# Side-chain replacements in a nanobody against a DUF1566 protein

The site on this DUF1566 domain-containing protein from Cytophagales posed a problem of mixed chemistry. Aromatic rings, which favor burial, lay among charged side chains, which need water or a polar partner. A binder had to cover the former without stranding the latter.

Target sequence: MEIGDAYQGGIIAYILQDVDPGYVAGETHGIITALEDQGFAAWGCFEGLIVGTSTAIGTGAANTIAIVNSCAEAGIAAKLCDDLVIVEYDDWYLPSKDELNKLYLNSEAIGGFGNYFYWSSSESVDGFAWEQRFNDSGQFTNVKSNASRVRAVRAF

Starting nanobody (VHH): EVQLQESGGGLVQAGGSLRLSCAASGSTFSINNTGWYRQAPGKQREVVAVIESDGSTFYVDSVKGRFTISRDNAKNTVYLQMNSLKPEDTAVYYCNVRFMDPDITDEWGKGTLVTVSS

Co-folded model of the target and the binder:
């Protein structure tokens, strides 16, 4: 089982290492990406700060739930992931900042990425959230009302 | 510094067409992406269509098949062709430019009002 392999409705994007939260010796866990981008969307909660998002690997699913529950705007990035159903899998989420960075680092093996800005599920400061540009290693904050690309992931 | 000017809005009957233009001064539309957004009264701004530097396009589902985004790099202009207009398309339409350099803030136009009467 390697990064880039088809697995459970997507492509294996990252395999947890012993320094990562959720690593279990003798078990293989990681992150699966959807095959295609889910589109463009605003982040949501344009007027304020959401309490409870985190940046670390393993936090994207909880972040996604927090955004969906806190932000009422239609068609926002986290909602595109939360509503996604591919085959039997419906546990898709918007990757956290650090999970998104793993997608960037492995983007050639995963495929389907271009030189675009992608949202993470990690809030930065009031009115801003983290995104990553896939033409370099840079991670940036952007205004929550701007649209950026969305690529859903799920844990395995 | 980039300035964006939208034009082409107005009052139109349902089923009609409008073509919006977004002209840029001091830039090219081969940056990262250019998009059209709209804001209806009492609602938040939403994305309508995006054209990326590589020419790929995205449309929100409510406008697919009716709206077409295009770009003329020689004129530094982005267009939104809006066909089969519906009253729910009534909004102020804004164009936006995202730059390749992440330290440059996105630019927004002043907006152009589109009103679709039934």
């Amino acid at each position: 089982m390697e990064i880039g392999d088809a697995y459970q409705g997507g492509i294996i994007a990252y395999i947890l290492q012993d320094v990562d939260p959720g690593y279990v010796a003798g078990e293989t866990h990681g992150i699966i990406t959807a095959l295609e981008d889910q589109g463009f969307a605003a982040w949501g909660c344009f007027e304020g700060l959401i309490v409870g998002t985190s940046t670390a690997i393993g936090t994207g699913a909880a972040n996604t739930i927090a955004i969906v529950n806190s932000c009422a705007e239609a068609g926002i990035a986290a909602k595109l992931c939360d509503d996604l159903v591919i085959v039997e899998y419906d546990d898709w989420y918007l990757p956290s900042k650090d999970e998104l960075n793993k997608l960037y680092l492995n983007s050639e093996a995963i495929g389907g990425f271009g030189n675009y800005f992608y949202w993470s599920s990690s809030e930065s400061v009031d009115g801003f959230a983290w995104e990553q540009r896939f033409n370099d290693s840079g991670q940036f904050t952007n205004v929550k009302s701007n649209a950026s690309r969305v690529r859903a992931v799920r844990a395995f | 510094e980039v300035q964006l000017q939208e034009s082409g809005g107005g009052l139109v009957q349902a089923g009609g067409s409008l073509r919006l233009s977004c002209a840029a001064s001091g830039s090219t539309f081969s940056i990262n992406n250019t998009g059209w957004y709209r804001q209806a009264p009492g609602k938040q701004r939403e994305v309508v269509a995006v054209i990326e530097s590589d020419g790929s396009t995205f449309y929100v589902d409510s406008v697919k098949g009716r709206f077409t985004i295009s770009r003329d790099n020689a004129k530094n202009t982005v267009y939104l062709q809006m066909n089969s207009l519906k009253p729910e398309d009534t909004a102020v339409y804004y164009c936006n430019v995202r730059f390749m350099d992440p330290d440059i803030t996105d630019e927004w136009g002043k907006g152009t009002l589109v009103t679709v009467s039934s």

All structures and effects on binding came from computational prediction, and none was measured. Numbering runs sequentially along each chain and follows no antibody scheme. Each design was built on, and compared with, the best one so far, called the working design. All replacements were in the binder.

## CDR2 and the aromatic patch

Design 1 combined D54V in CDR2 with F99I in CDR3, and its predicted binding was, in a word, worse. D54 had hydrogen-bonded to target Y116, which a valine side chain cannot do, while F99 had only grazed target F117. The variant could not be placed reliably, and neither replacement could be blamed individually.

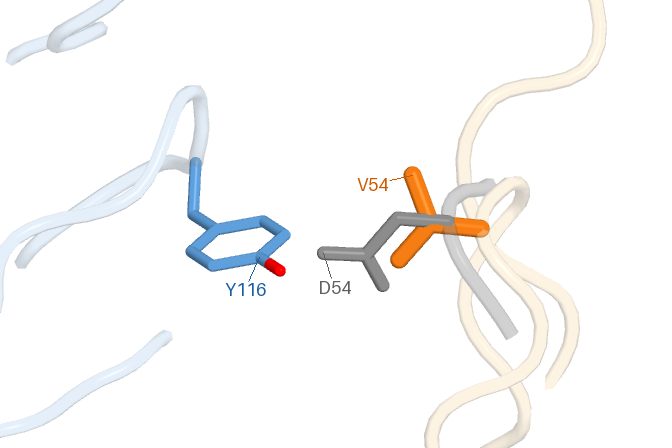
D54V beside target Y116, with the old side chain in gray, the new one in orange and target residues in blue. Dashes in these pictures mark polar contacts in a single prediction; the text follows the consensus of the predictions, so the two can differ.

Design 2 paired N32Y in CDR1 with E52F in CDR2, and the computed result was parity with the working design. Y32 reached target Y116 and F117 and hydrogen-bonded to the F117 backbone. F52 still lay against target F40 and Y116 but gave up the salt bridge to target R149, and D54 lost its hydrogen bond. Gains and losses may have cancelled, and the pair was not retained.

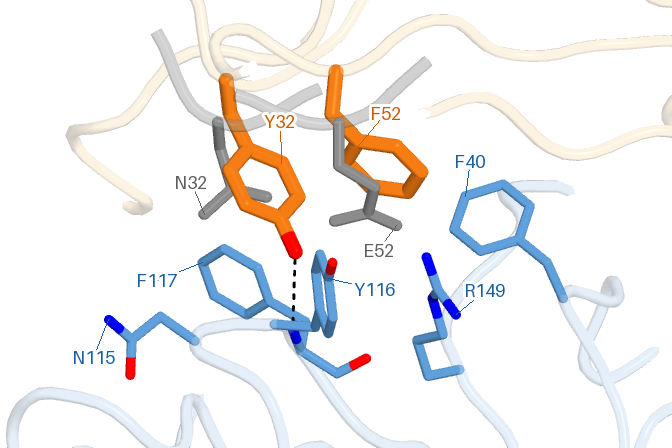
E52F and N32Y with target F40, N115, Y116, F117 and R149.

In design 3, V50T in CDR2 was expected to lower affinity. V50 had rested against target F40, and the variant had no dependable pose. Threonine has nearly the shape of valine, so the likely cost was a hydroxyl beside a nonpolar ring.

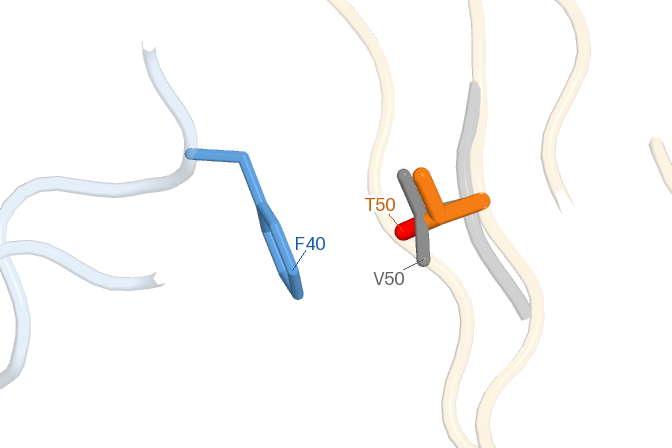
V50T near target F40, with the variant laid onto the earlier design's pose.

With F58Y in CDR2, design 4 likely formed a looser complex. F58 had also leaned on target F40, and the variant's placement was again uncertain. The added hydroxyl may have lacked room or a partner.

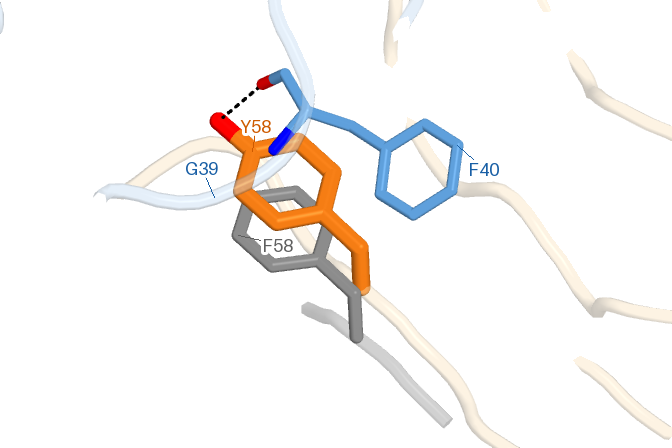
F58Y with target G39 and F40.

## The flanks near target N146 and G39

Design 5 introduced T57I in CDR2 and D106S in CDR3, and was predicted to be a much tighter binder. Position 57 made no persistent target contact before or after. D106 had hydrogen-bonded to target N146, which S106 only brushed in this model. Elsewhere, D54 switched its hydrogen bond from target Y116 to N115, and M100 settled against Y116. The local contacts did not explain the gain, although these shifts suggested a slight reseating. Both replacements entered the working design.

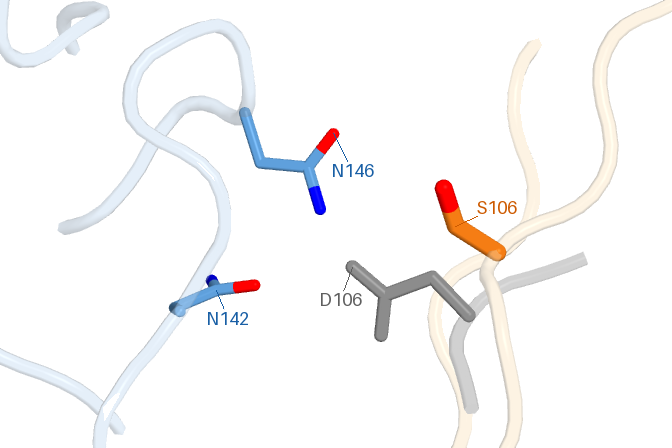
D106S with target N142 and N146.

Computationally, design 6, carrying F58W, bound far more favorably. Tryptophan covered the same target residues as phenylalanine had, G39 and F40. Its broader ring probably buried more of this surface, where glycine leaves the backbone accessible. Given the tyrosine result, albeit in an earlier background, ring area seemed more useful than a hydroxyl. W58 was carried forward.

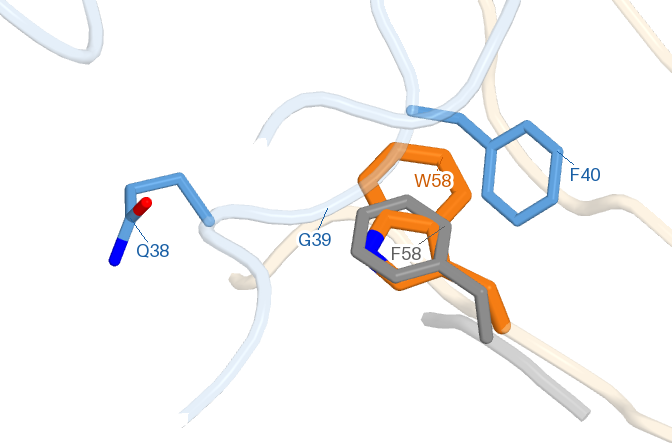
F58W with target Q38, G39 and F40.

## The central loops and the charged target residues

Design 7 combined S30K in CDR1 with M100D in CDR3, and its predicted effect was neutral. Position 30 stayed clear of the target. D100 kept the backbone hydrogen bond to target R133 and added a salt bridge, and binder N32 also bonded to that arginine. However, methionine's contact with target Y116 disappeared, plausibly offsetting these gains. The working design was unchanged.

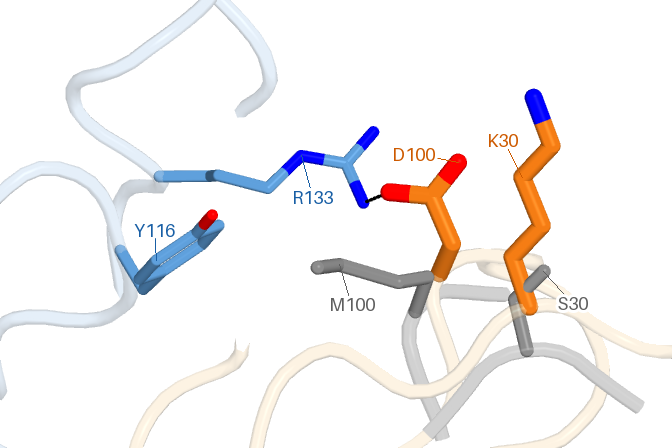
M100D and S30K with target Y116 and R133.

For design 8, with V50A and F99M, the computed result was a large loss. A50 still touched target F40, and M99 gained a backbone hydrogen bond to target R133. Yet D54 lost target N115, W58 lost G39 and M100 lost Y116. Less bulk at position 50 may have unsettled the neighboring contacts, though F99M could also have contributed.

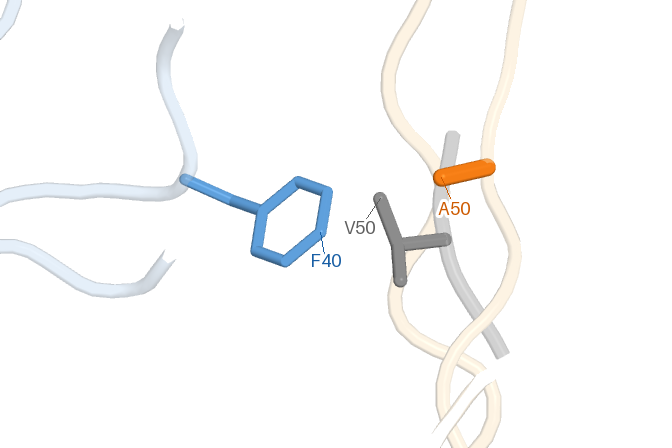
V50A beside target F40.

In design 9, N32Y with M100D was expected to leave affinity intact. N32 already lay against target Y116 and F117, and tyrosine extended this to packing and hydrogen bonding with target R133. D100, however, scarcely reached R133 and did not replace methionine's contact with Y116, while P102 left target F140. The two new side chains may have competed for the arginine. Neither was adopted at this step.

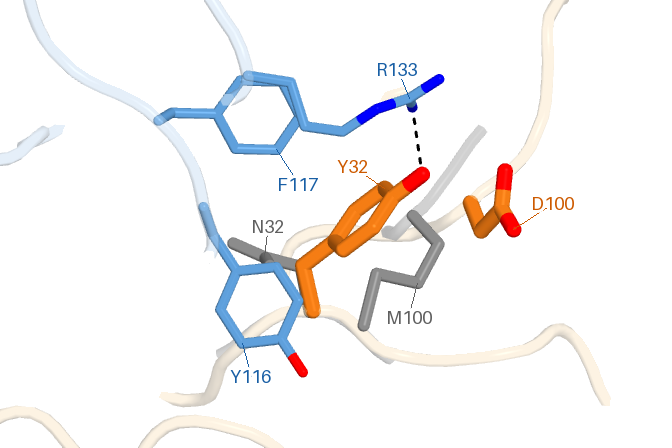
N32Y and M100D with target Y116, F117 and R133.

The complex of design 10, bearing E52A, was likely far looser. E52 had packed against target F40 and Y116 while forming a salt bridge with target R149. Alanine offers neither that reach nor that charge, and no reliable pose emerged.

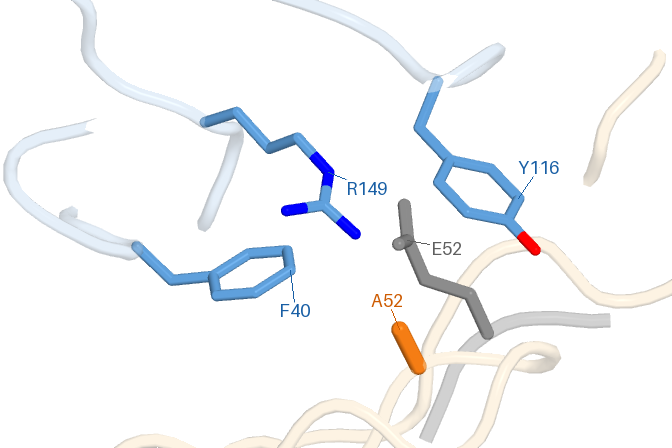
E52A with target F40, Y116 and R149.

Design 11 carried N96S and R98K in CDR3, and was modelled as a weaker binder. K98 reproduced arginine's packing on target F117, salt bridge to E131 and hydrogen bond to S148. S96 lost a marginal contact with target N146, and framework V47 left target A147. These small changes did not clearly account for the decline.

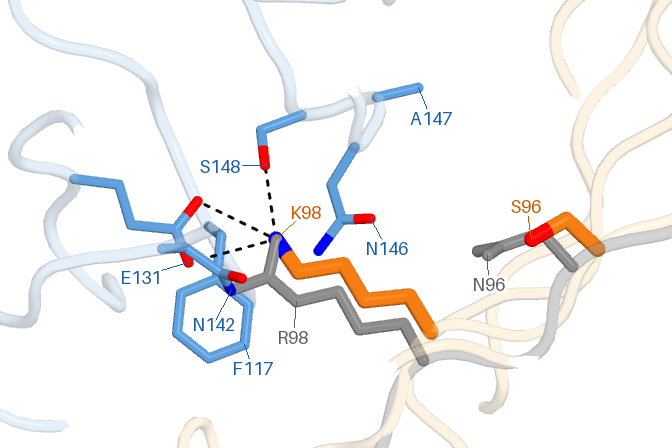
R98K and N96S with target F117, E131, N142, N146, A147 and S148.

Computationally, design 12, with N33V in CDR1 and M100D, bound more favorably. N33 had only skimmed target F40 and A147, whereas V33 packed against target Y116 and F117. D100 traded its packing and backbone hydrogen bond for a salt bridge to target R133, which N32 also engaged. I104 moved onto target F117 and F140, while P102 left F140 and R98 lost its bond to target S148.

Because M100D had been neutral in other pairings, valine plausibly supplied the nonpolar cover that methionine had provided, although N33V was never tested alone. Both replacements joined the working design.

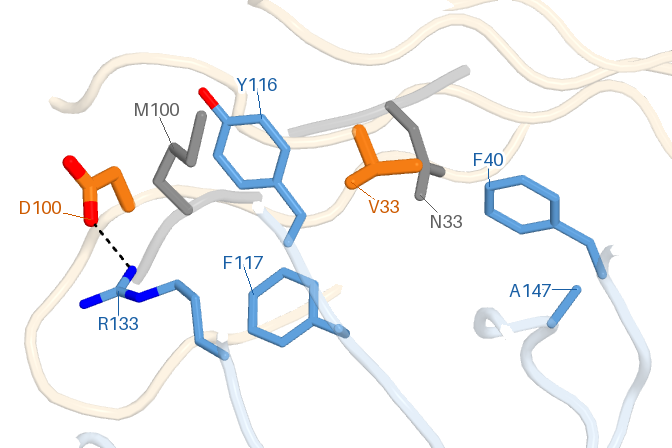
M100D and N33V with target F40, Y116, F117, R133 and A147.

## CDR2 beside target Y116 and R149

Design 13 combined S53E in CDR2 with the reversion S106D, and was neutral in prediction. E53 exchanged serine's hydrogen bond to target Y116 for packing. Serine 106 now hydrogen-bonded to target N146, and aspartate did likewise. In CDR3, P102 regained target F140 as I104 withdrew from F117 and F140. The tolerated reversion hinted that serine 106 was not essential to the earlier gain. The working design stood.

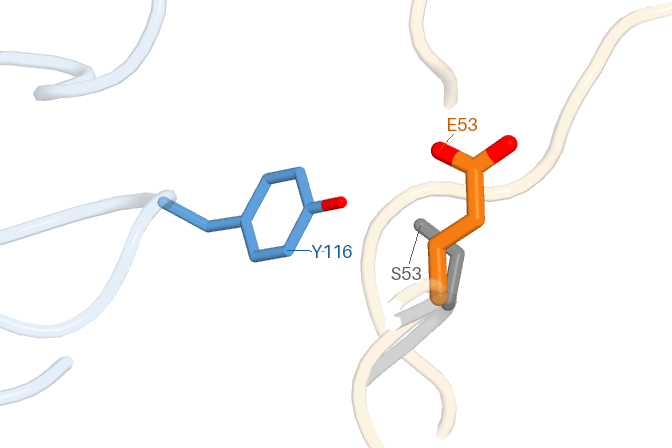
S53E beside target Y116.

For design 14, with E52Y, the modelled result was a large loss. Tyrosine kept contact with target F40 and Y116 but could not form the salt bridge to R149. N32 also lost its bond to target R133, and W58 left target G39. Together with E52A, this suggested that the charge mattered. The neutral E52F design had differed in background and included N32Y, which may have compensated.

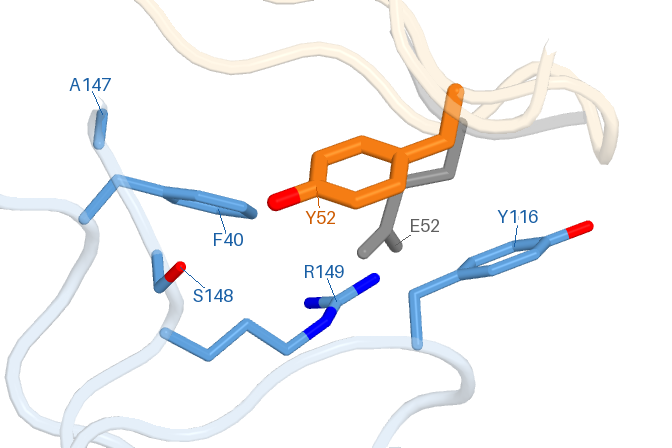
E52Y with target F40, Y116, A147, S148 and R149.

In design 15, V50A with S56R in CDR2 was expected to lower affinity. S56 had lain at the fringe of target R149, whereas R56 rested on target G114. A50 retained target F40. CDR3 recovered some contacts, but I104 left target F117 and F140. The smaller residue 50 and the added positive charge were both plausible causes.

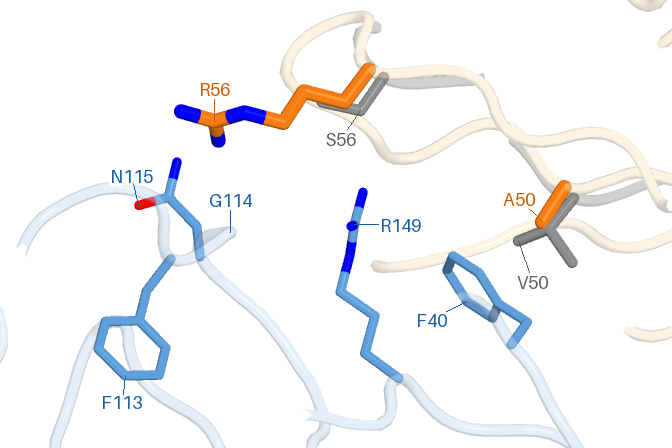
S56R and V50A with target F40, F113, G114, N115 and R149.

With S56W and the CDR3 replacement P102M, design 16 likely formed a looser complex. W56 packed against target F40 and R149, but E52 lost F40, D54 lost target Y116 and W58 lost target G39. The bulky ring may have displaced its neighbors. M102, like proline, made only marginal contact with target F140.

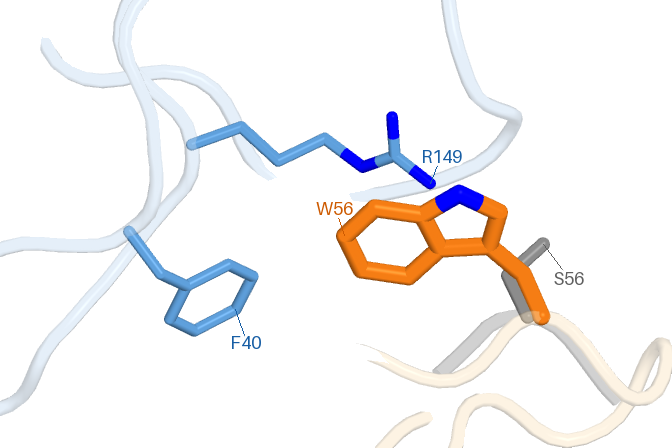
S56W with target F40 and R149.

Design 17 paired V50A with S56K, and was predicted to be a much weaker binder. A50 again touched target F40, while K56 brought a positive charge close to target R149. Repulsion probably added to any cost of the alanine, and the recovered bond from R98 to target S148 did not make up for it.

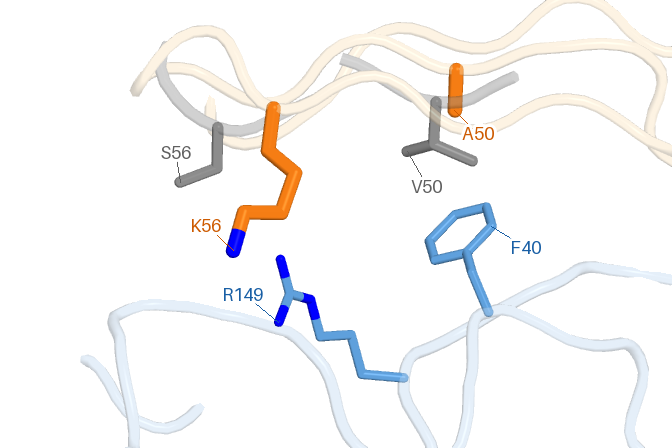
V50A and S56K with target F40 and R149.

## The whole interface

Design 12 was the best overall. It carried N33V, T57I, F58W, M100D and D106S, had a confidently modelled interface, and was predicted to bind far better than the starting nanobody.

Final sequence: EVQLQESGGGLVQAGGSLRLSCAASGSTFSINVTGWYRQAPGKQREVVAVIESDGSIWYVDSVKGRFTISRDNAKNTVYLQMNSLKPEDTAVYYCNVRFDDPDITSEWGKGTLVTVSS

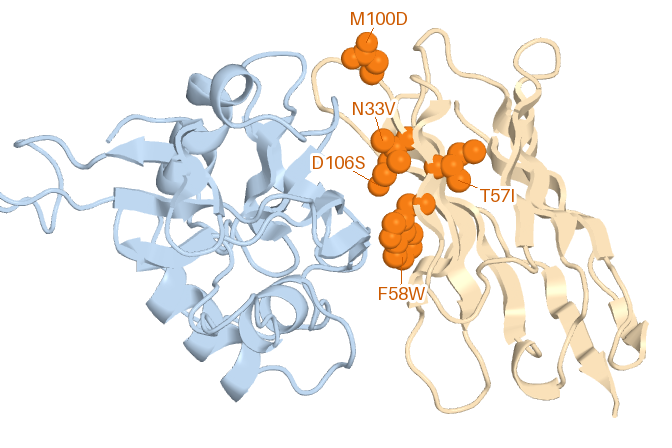
The final complex, with the target in pale blue, the binder in pale orange and side chains that differ from the start as orange spheres.

The predictions favored nonpolar cover for the target's aromatic residues. Binder V50 and the broad ring of W58 covered target F40, V33 lay with N32 on target Y116 and F117, and I104 met target F117 and F140. They also favored opposite charges for the target's ionic groups: E52 for target R149, R98 for target E131 and, alongside V33, D100 for target R133. Small polar side chains at binder positions 53, 54 and 106 bonded to target Y116, N115 and N146, while framework Y37 and V47 held target A147.

The clearest things to avoid were a hydroxyl at binder position 50 or 58 and alanine or tyrosine at position 52. Alanine at 50, bulky or positive residues at 56 and replacements of F99 were also disfavored in the predictions, although these were tested only in combinations.